User: The target is a YhbY family RNA-binding protein from Euryarchaeota: MQEEKRLPGKIRRRMRSMGIDISPAVNIGKRGIDAAMGEIDRQLKDLGLVKVKFLKSVVGERKELAREVAMRLDAELIEVRGRTFLLFRPREGWSKYLRKLRRGTGGGSNN

The starting antibody Fv is: VH: QVQLKESGPGLVAPSQSLSITCTVSGFSLNQNEISWIRQPPGKGLEWLGVIEYPILIFYNSAFLSRLSISKDNSKSQVFLKMNSLQTDDTAIYYCVRNRGGDGDVWGAGTTVTVSS VL: DVLMTQTPLSLPVSLGDQASISCRSSQSLLYSNGENYLEWYLQKPGQSPQLLIYKASNRASGVPDRFSGSGSGTDFTLKINRVEAEDLGLYYCFQDADPSNTFGGGTKLEIK

Predicted starting complex, target first:
Amino acid sequence: MQEEKRLPGKIRRRMRSMGIDISPAVNIGKRGIDAAMGEIDRQLKDLGLVKVKFLKSVVGERKELAREVAMRLDAELIEVRGRTFLLFRPREGWSKYLRKLRRGTGGGSNN
Amino acid sequence: QVQLKESGPGLVAPSQSLSITCTVSGFSLNQNEISWIRQPPGKGLEWLGVIEYPILIFYNSAFLSRLSISKDNSKSQVFLKMNSLQTDDTAIYYCVRNRGGDGDVWGAGTTVTVSS
Amino acid sequence: DVLMTQTPLSLPVSLGDQASISCRSSQSLLYSNGENYLEWYLQKPGQSPQLLIYKASNRASGVPDRFSGSGSGTDFTLKINRVEAEDLGLYYCFQDADPSNTFGGGTKLEIK
């Protein structure tokens, strides 16, 4: 089963590049993703593109935990790198953002 | 604490290019949107475009062929460039941090006059 | 592009009157999430515009409750319940539903 992705590959690559300069906004400690979910949601509402870090005390499959966070928050998982992952959720909502992407990537010189 | 300041040339001859710099403080350009809006003397507001986080730029379709917006995150600056100026491009030019309504912050504006 | 038509162009009032300004868009501003991406601005003489209403009906912080926005889709109204002297100026509607955003032409609220 292929994973369904909402963002075009060019946009995802650009977000990964921007993520290099973004510091983690939320840490996930031994209480797990459930304890961190509310703060991750708040950061996505504020910033849209958010880096999250697993502390060393977190055990388990980090990629699968990151996917679960993304799914529960209606966010897209942009990258998992070491103990960090990068999430995106448009502040204006997915419907409006995807309309913009279609205009910007298919309609002319808008980037 | 959040501030935007426009800096432009003041007077520009017709057919030349306009460059305006918006210098920001109190927030990161990587995680914020900057819009450009102008107001000709005695006329209404005109939206020019937006550099939208994380990576999108949209323009007013009437200006698409002669307008560009760019940024330099390390300098906390957003740039507006407009080619082929005419006298009706005389206006006050504003940059705005766009938060989707509530929480928007406007610069004070910079006046650009296009005259021979 | 989305054309924004404001009426009236000029709205003379007496202080204390109710004022009503109409904004119509050439395309729907409503998204499937139930939000209308329509804003109202006031520009007082010599000042930068200030936001009054966002998403058609939400008052911005610090805006008095005598201001209210209503409407959906293509037809929107700004109401001022009791006009005060500080409310005089130019009113603009603004759409942020289309990637190429547009302002309405403006309505001047002025004393009779």

Where do they meet?

Model: The heavy chain covers a largely hydrophobic target patch around Met15, Met18 and Leu49. Both chains also meet a basic helix spanning target Ser95 to Gly104. Numbering runs sequentially along each chain, and residues without a chain label are the target's. All structures and binding outcomes here are computational estimates, not measurements.

User: What happens with heavy-chain p.Tyr59Phe plus light-chain p.Tyr31Val and p.Asp98Glu?

Model: Predicted binding is weaker than the start's. In CDR-L1, valine loses the tyrosine's packing on Ser95 and hydrogen bond to Arg99, a possible cause. The glutamate preserves both salt bridges, and heavy-chain position 59 had little contact to lose.

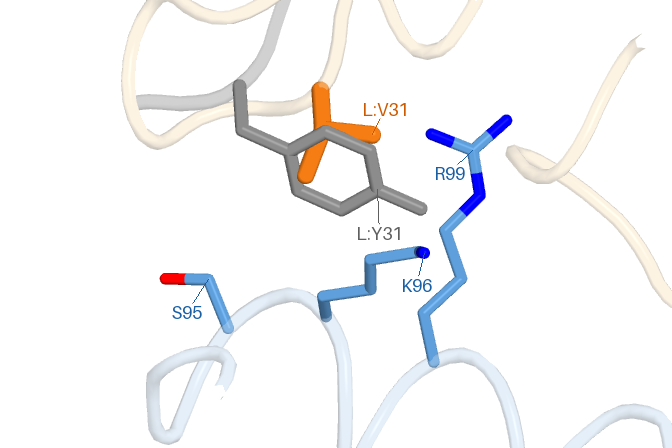
Light-chain p.Tyr31Val beside target Ser95, Lys96 and Arg99, with the old side chain gray, the new orange and the target blue. Only one of the repeated predictions is pictured each time, with dashes for its possible hydrogen bonds; a bond that most other predictions lack is treated as absent in the text.

User: And heavy-chain p.Tyr53Gln and p.Arg99Thr with light-chain p.Ser32Pro?

Model: This mutant is a poorer predicted binder. The CDR-H2 glutamine gains hydrogen bonds to Leu47 and Tyr97, but threonine in CDR-H3 loses one to the Asp46 backbone, and proline in CDR-L1 loses one to Ser95.

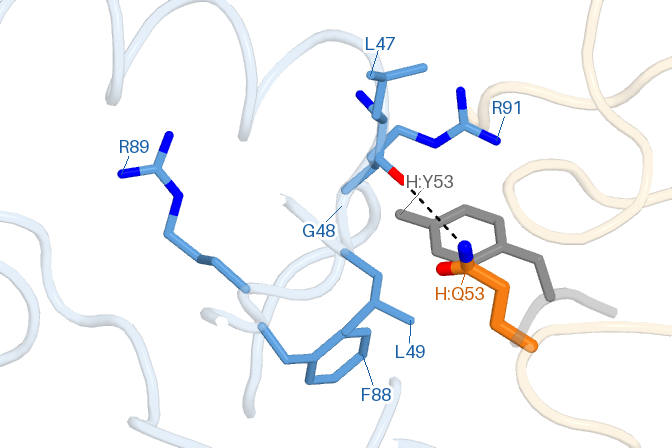
Heavy-chain p.Tyr53Gln near target Leu47, Leu49 and Phe88.

User: What about heavy-chain p.Tyr53Asp with light-chain p.Tyr31Trp, p.Ser32Asn and p.Tyr37Asn?

Model: The set is predicted to be strongly deleterious, and no reliable pose emerges. It replaces three CDR-L1 hydrogen-bonding residues and puts a charge near hydrophobic Leu49 and Phe88; either might contribute.

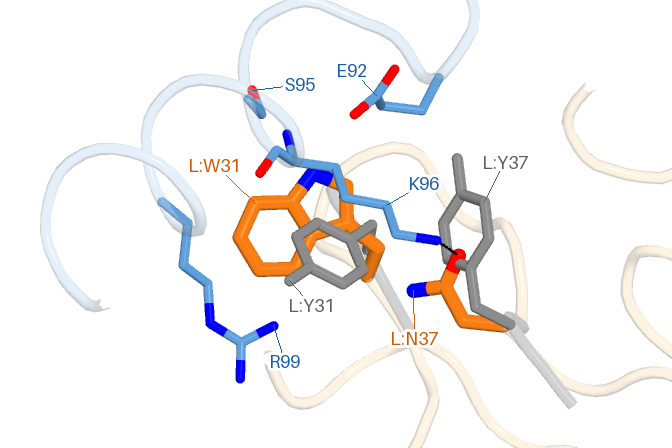
Light-chain p.Tyr31Trp and p.Tyr37Asn with target Glu92, Ser95, Lys96 and Arg99.

User: How do heavy-chain p.Glu52Gly and p.Leu56Gln with light-chain p.Tyr31Ile fare?

Model: They are predicted to be neutral, so the start stays. Glycine gives up a CDR-H2 salt bridge to Lys100, but heavy-chain Glu33 switches there from Arg91, perhaps compensating. Glutamine retains packing on Leu101, and isoleucine on Lys96 and Arg99.

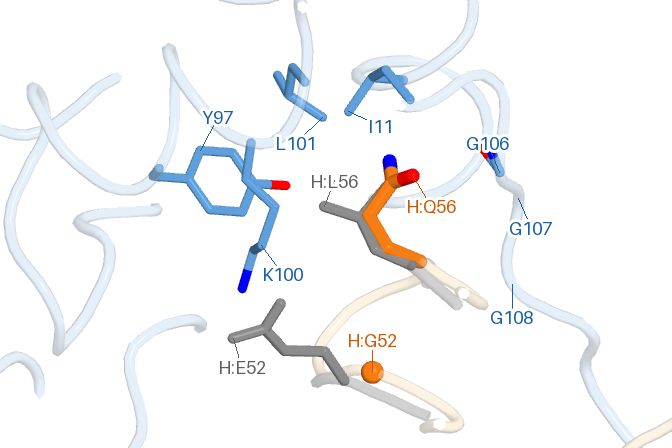
Heavy-chain p.Leu56Gln and p.Glu52Gly near target Tyr97, Lys100 and Leu101.

User: And heavy-chain p.Tyr59His with light-chain p.Tyr31Phe and p.Asn33Gly?

Model: Predicted binding is much weaker, with the pose uncertain. Phenylalanine lacks the tyrosine's hydroxyl, but so does the isoleucine just tolerated there. The other two positions only graze the target, so contacts leave this unexplained.

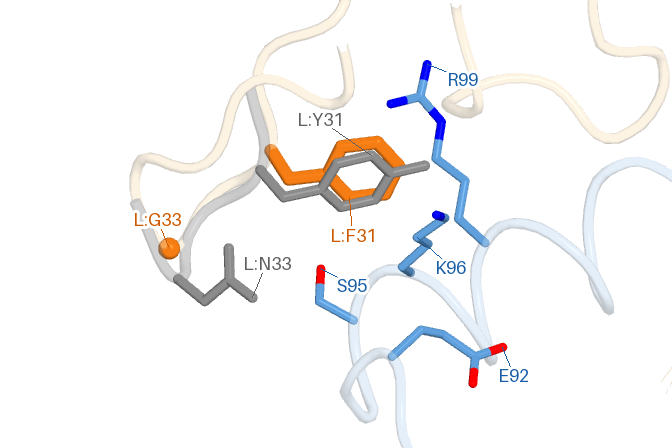
Light-chain p.Tyr31Phe and p.Asn33Gly near target Glu92, Ser95, Lys96 and Arg99.

User: What of heavy-chain p.Ile55Arg, p.Tyr59Asp, p.Asn98Gly and p.Arg99Leu?

Model: This is a far poorer predicted binder, lacking a dependable pose. The CDR-H2 isoleucine packed on Ile11 and Arg14, so arginine there might be repelled by Arg14, though three other edits confound that reading.

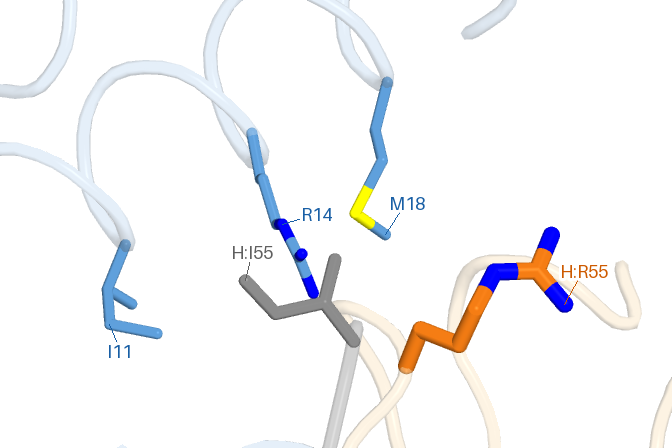
Heavy-chain p.Ile55Arg with target Ile11, Arg14 and Met18.

User: And heavy-chain p.Arg99Val with light-chain p.Ser32Ala and p.Tyr37Phe?

Model: Together they are predicted to be deleterious. Each removes a hydrogen bond, respectively to the Asp46 backbone, Ser95 and the Glu92 backbone. The pose shifts, suggesting that these bonds collectively help position the antibody.

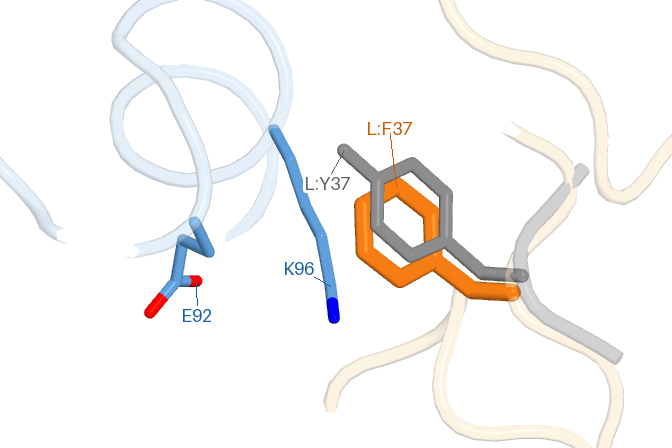
Light-chain p.Tyr37Phe beside target Glu92 and Lys96.

User: What does heavy-chain p.Ile55Glu do?

Model: Predicted binding is much stronger, making this the best design so far. Glutamate gives up packing on Ile11 but still lies against Arg14 and now forms a salt bridge with it. Charge complementarity probably explains this single edit's gain.

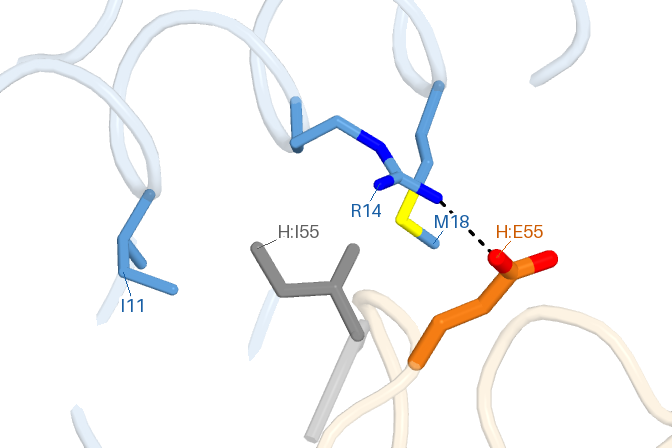
Heavy-chain p.Ile55Glu with target Ile11, Arg14 and Met18.

User: From there, what about heavy-chain p.Glu52Gly, p.Pro54Ala and p.Glu55Ile?

Model: The mutant is a poorer predicted binder. Alanine keeps the proline's packing and adds a backbone hydrogen bond to Arg14, but CDR-H2 loses its salt bridges to Arg14 and Lys100, which likely matters more.

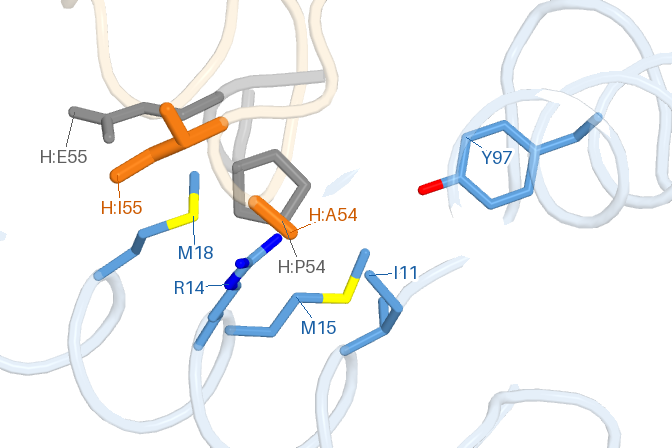
Heavy-chain p.Pro54Ala and p.Glu55Ile near target Ile11, Arg14 and Met15.

User: And heavy-chain p.Leu56Asn and p.Phe58Tyr with light-chain p.Tyr31Val and p.Asp98Val?

Model: Predicted binding is far weaker, and the pose is unresolved. All four original residues met the basic helix, including leucine against Tyr97 and Leu101 and aspartate paired with Arg103. Together the edits plausibly loosen that hold.

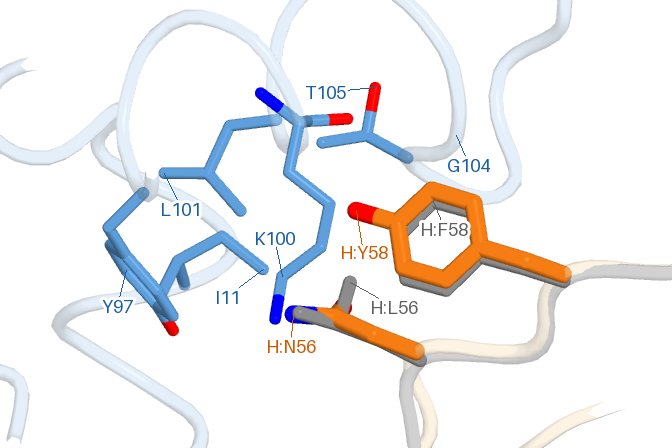
Heavy-chain p.Leu56Asn and p.Phe58Tyr, laid onto the earlier design's pose, near target Tyr97, Lys100, Leu101 and Gly104.

User: How about heavy-chain p.Pro54Ala and p.Phe58Tyr with light-chain p.Ser100Gln?

Model: These are predicted to be strongly deleterious. Tyrosine adds a hydrogen bond to the Lys100 backbone, but the pose moves, and alanine lacks the proline's packing on Ile11, Arg14 and Met15. Light-chain position 100 makes no lasting contact either way.

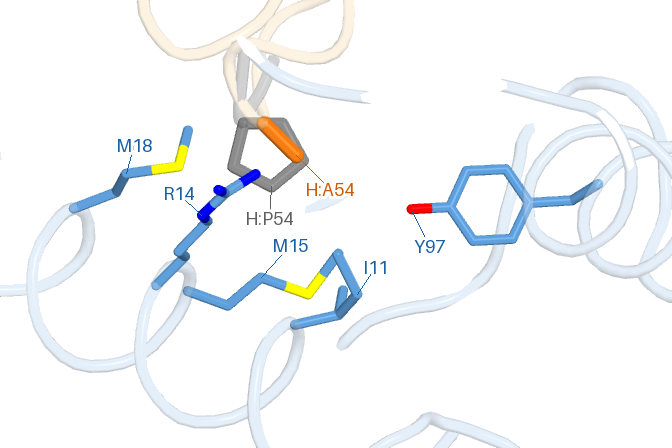
Heavy-chain p.Pro54Ala near target Ile11, Arg14 and Met15.

User: And heavy-chain p.Asn98Thr?

Model: Predicted binding is weaker. Both side chains merely brush Arg91 from CDR-H3, so direct contacts do not explain it. Heavy-chain Tyr53 loses its hydrogen bond to the Leu49 backbone, hinting at an indirect effect.

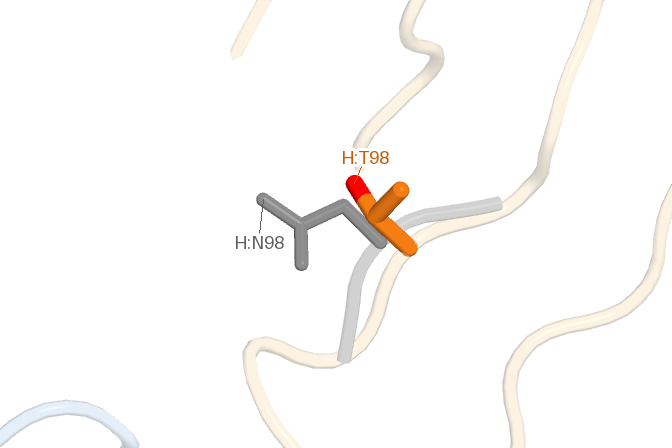
Heavy-chain p.Asn98Thr, with no target residue close enough to draw.

User: What about heavy-chain p.Tyr53Leu and p.Phe58Gln with light-chain p.Asp96Glu?

Model: The combination is predicted to be neutral and is not kept. Leucine loses the tyrosine's packing on Met18, Leu49 and Phe88, while glutamine gains hydrogen bonds to Lys100 and Arg103, possibly offsetting that. Glutamate preserves the salt bridge to Lys96.

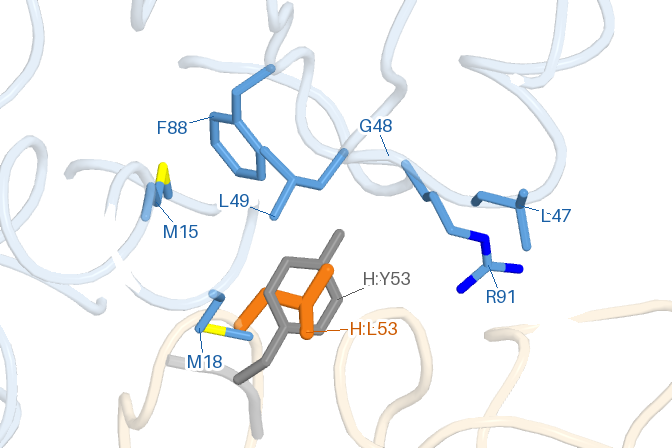
Heavy-chain p.Tyr53Leu near target Met18, Leu49 and Phe88.

User: And heavy-chain p.Glu33Asp, p.Tyr53Phe, p.Pro54Val and p.Arg99Met?

Model: This is a better predicted binder and becomes the best design so far. Phenylalanine loses the tyrosine's hydrogen bonds but packs on Met15, Leu49 and Phe88. Valine keeps the proline's packing and adds a backbone hydrogen bond to Arg14. Aspartate and methionine drop salt bridges to Arg91 and Asp46, but also like-charge encounters with Glu92 and Arg91, respectively. Better hydrophobic fit may contribute, though no edit is isolated.

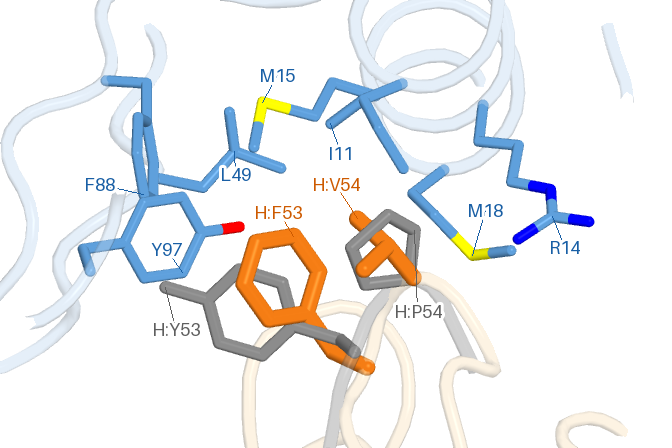
Heavy-chain p.Tyr53Phe and p.Pro54Val with target Arg14, Met15, Leu49 and Phe88.

User: On that design, what do heavy-chain p.Met99Arg and p.Gly103Asn with light-chain p.Asn33Ser do?

Model: They are predicted to be beneficial, and all carry forward. Methionine only packed on Arg91; arginine also pairs with Asp46, packs on Leu47 and makes a backbone hydrogen bond to Arg91. Nearby, heavy-chain Asp102 gains a salt bridge to Arg91. This CDR-H3 network may explain the gain, although the asparagine and serine, without persistent contacts, could act indirectly.

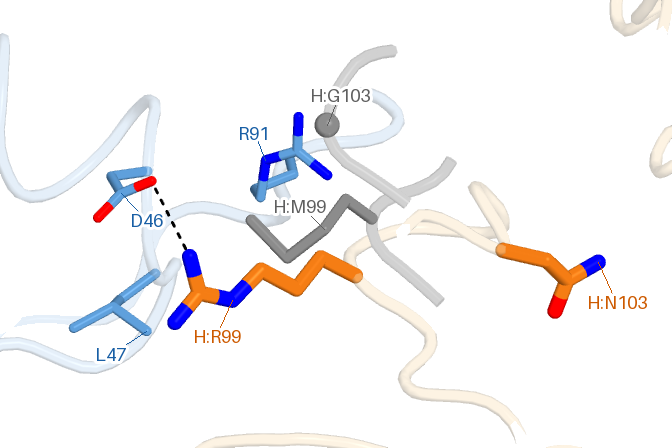
Heavy-chain p.Met99Arg and p.Gly103Asn with target Asp46, Leu47 and Arg91.

User: And light-chain p.Asp96Thr?

Model: Predicted binding is essentially unchanged, so the aspartate stays. Threonine in CDR-L3 loses the salt bridge to Lys96 but keeps the backbone hydrogen bond, suggesting that this charge is dispensable.

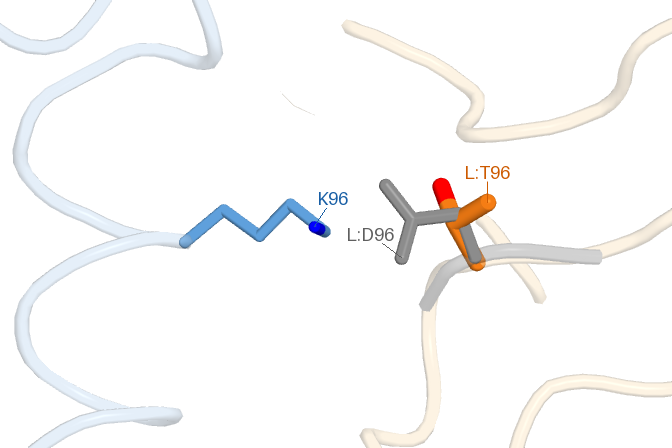
Light-chain p.Asp96Thr beside target Lys96.

User: Which design is best overall?

Model: The one carrying heavy-chain p.Glu33Asp, p.Tyr53Phe, p.Pro54Val, p.Ile55Glu and p.Gly103Asn with light-chain p.Asn33Ser. It is a far better predicted binder than the start, with a confidently modelled interface: VH: QVQLKESGPGLVAPSQSLSITCTVSGFSLNQNDISWIRQPPGKGLEWLGVIEFVELIFYNSAFLSRLSISKDNSKSQVFLKMNSLQTDDTAIYYCVRNRGGDNDVWGAGTTVTVSS VL: DVLMTQTPLSLPVSLGDQASISCRSSQSLLYSSGENYLEWYLQKPGQSPQLLIYKASNRASGVPDRFSGSGSGTDFTLKINRVEAEDLGLYYCFQDADPSNTFGGGTKLEIK

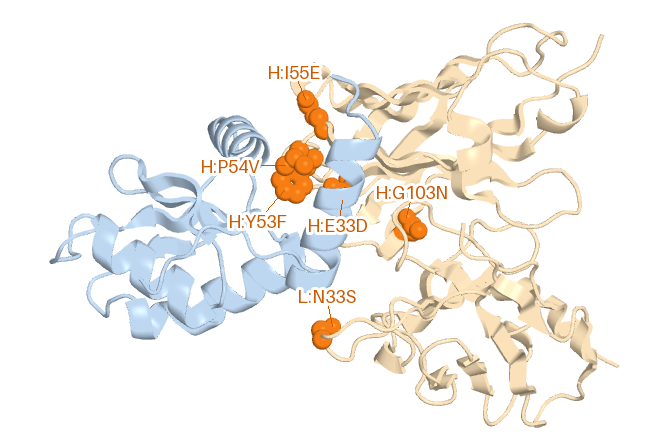
The final complex, target pale blue and binder pale orange, with side chains that differ from the start as orange spheres.

User: What does this target want from a binder?

Model: The predictions favor an aromatic residue at heavy-chain 53 against Met15, Leu49 and Phe88, beside valine or proline at 54 against Ile11 and Arg14. Glutamate at heavy-chain 55 gives the clearest single gain, although its Arg14 salt bridge is not evident in the final model. In CDR-H3, they favor heavy-chain Arg99 pairing with Asp46 and heavy-chain Asp102 with Arg91.

The basic helix is held by packing from heavy-chain Phe58 and light-chain Tyr31, Tyr37 and Pro99, and by acids: heavy-chain Glu52 at Lys100 and light-chain Asp98 at Arg103. Not every salt bridge is essential, as light-chain position 96 suggests.

The predictions disfavor threonine at heavy-chain 98. More tentatively, since these come from combined edits, avoid positive charge facing Arg14, alanine at heavy-chain 54, tyrosine at heavy-chain 58, and removing several CDR-L1 hydrogen bonds at once.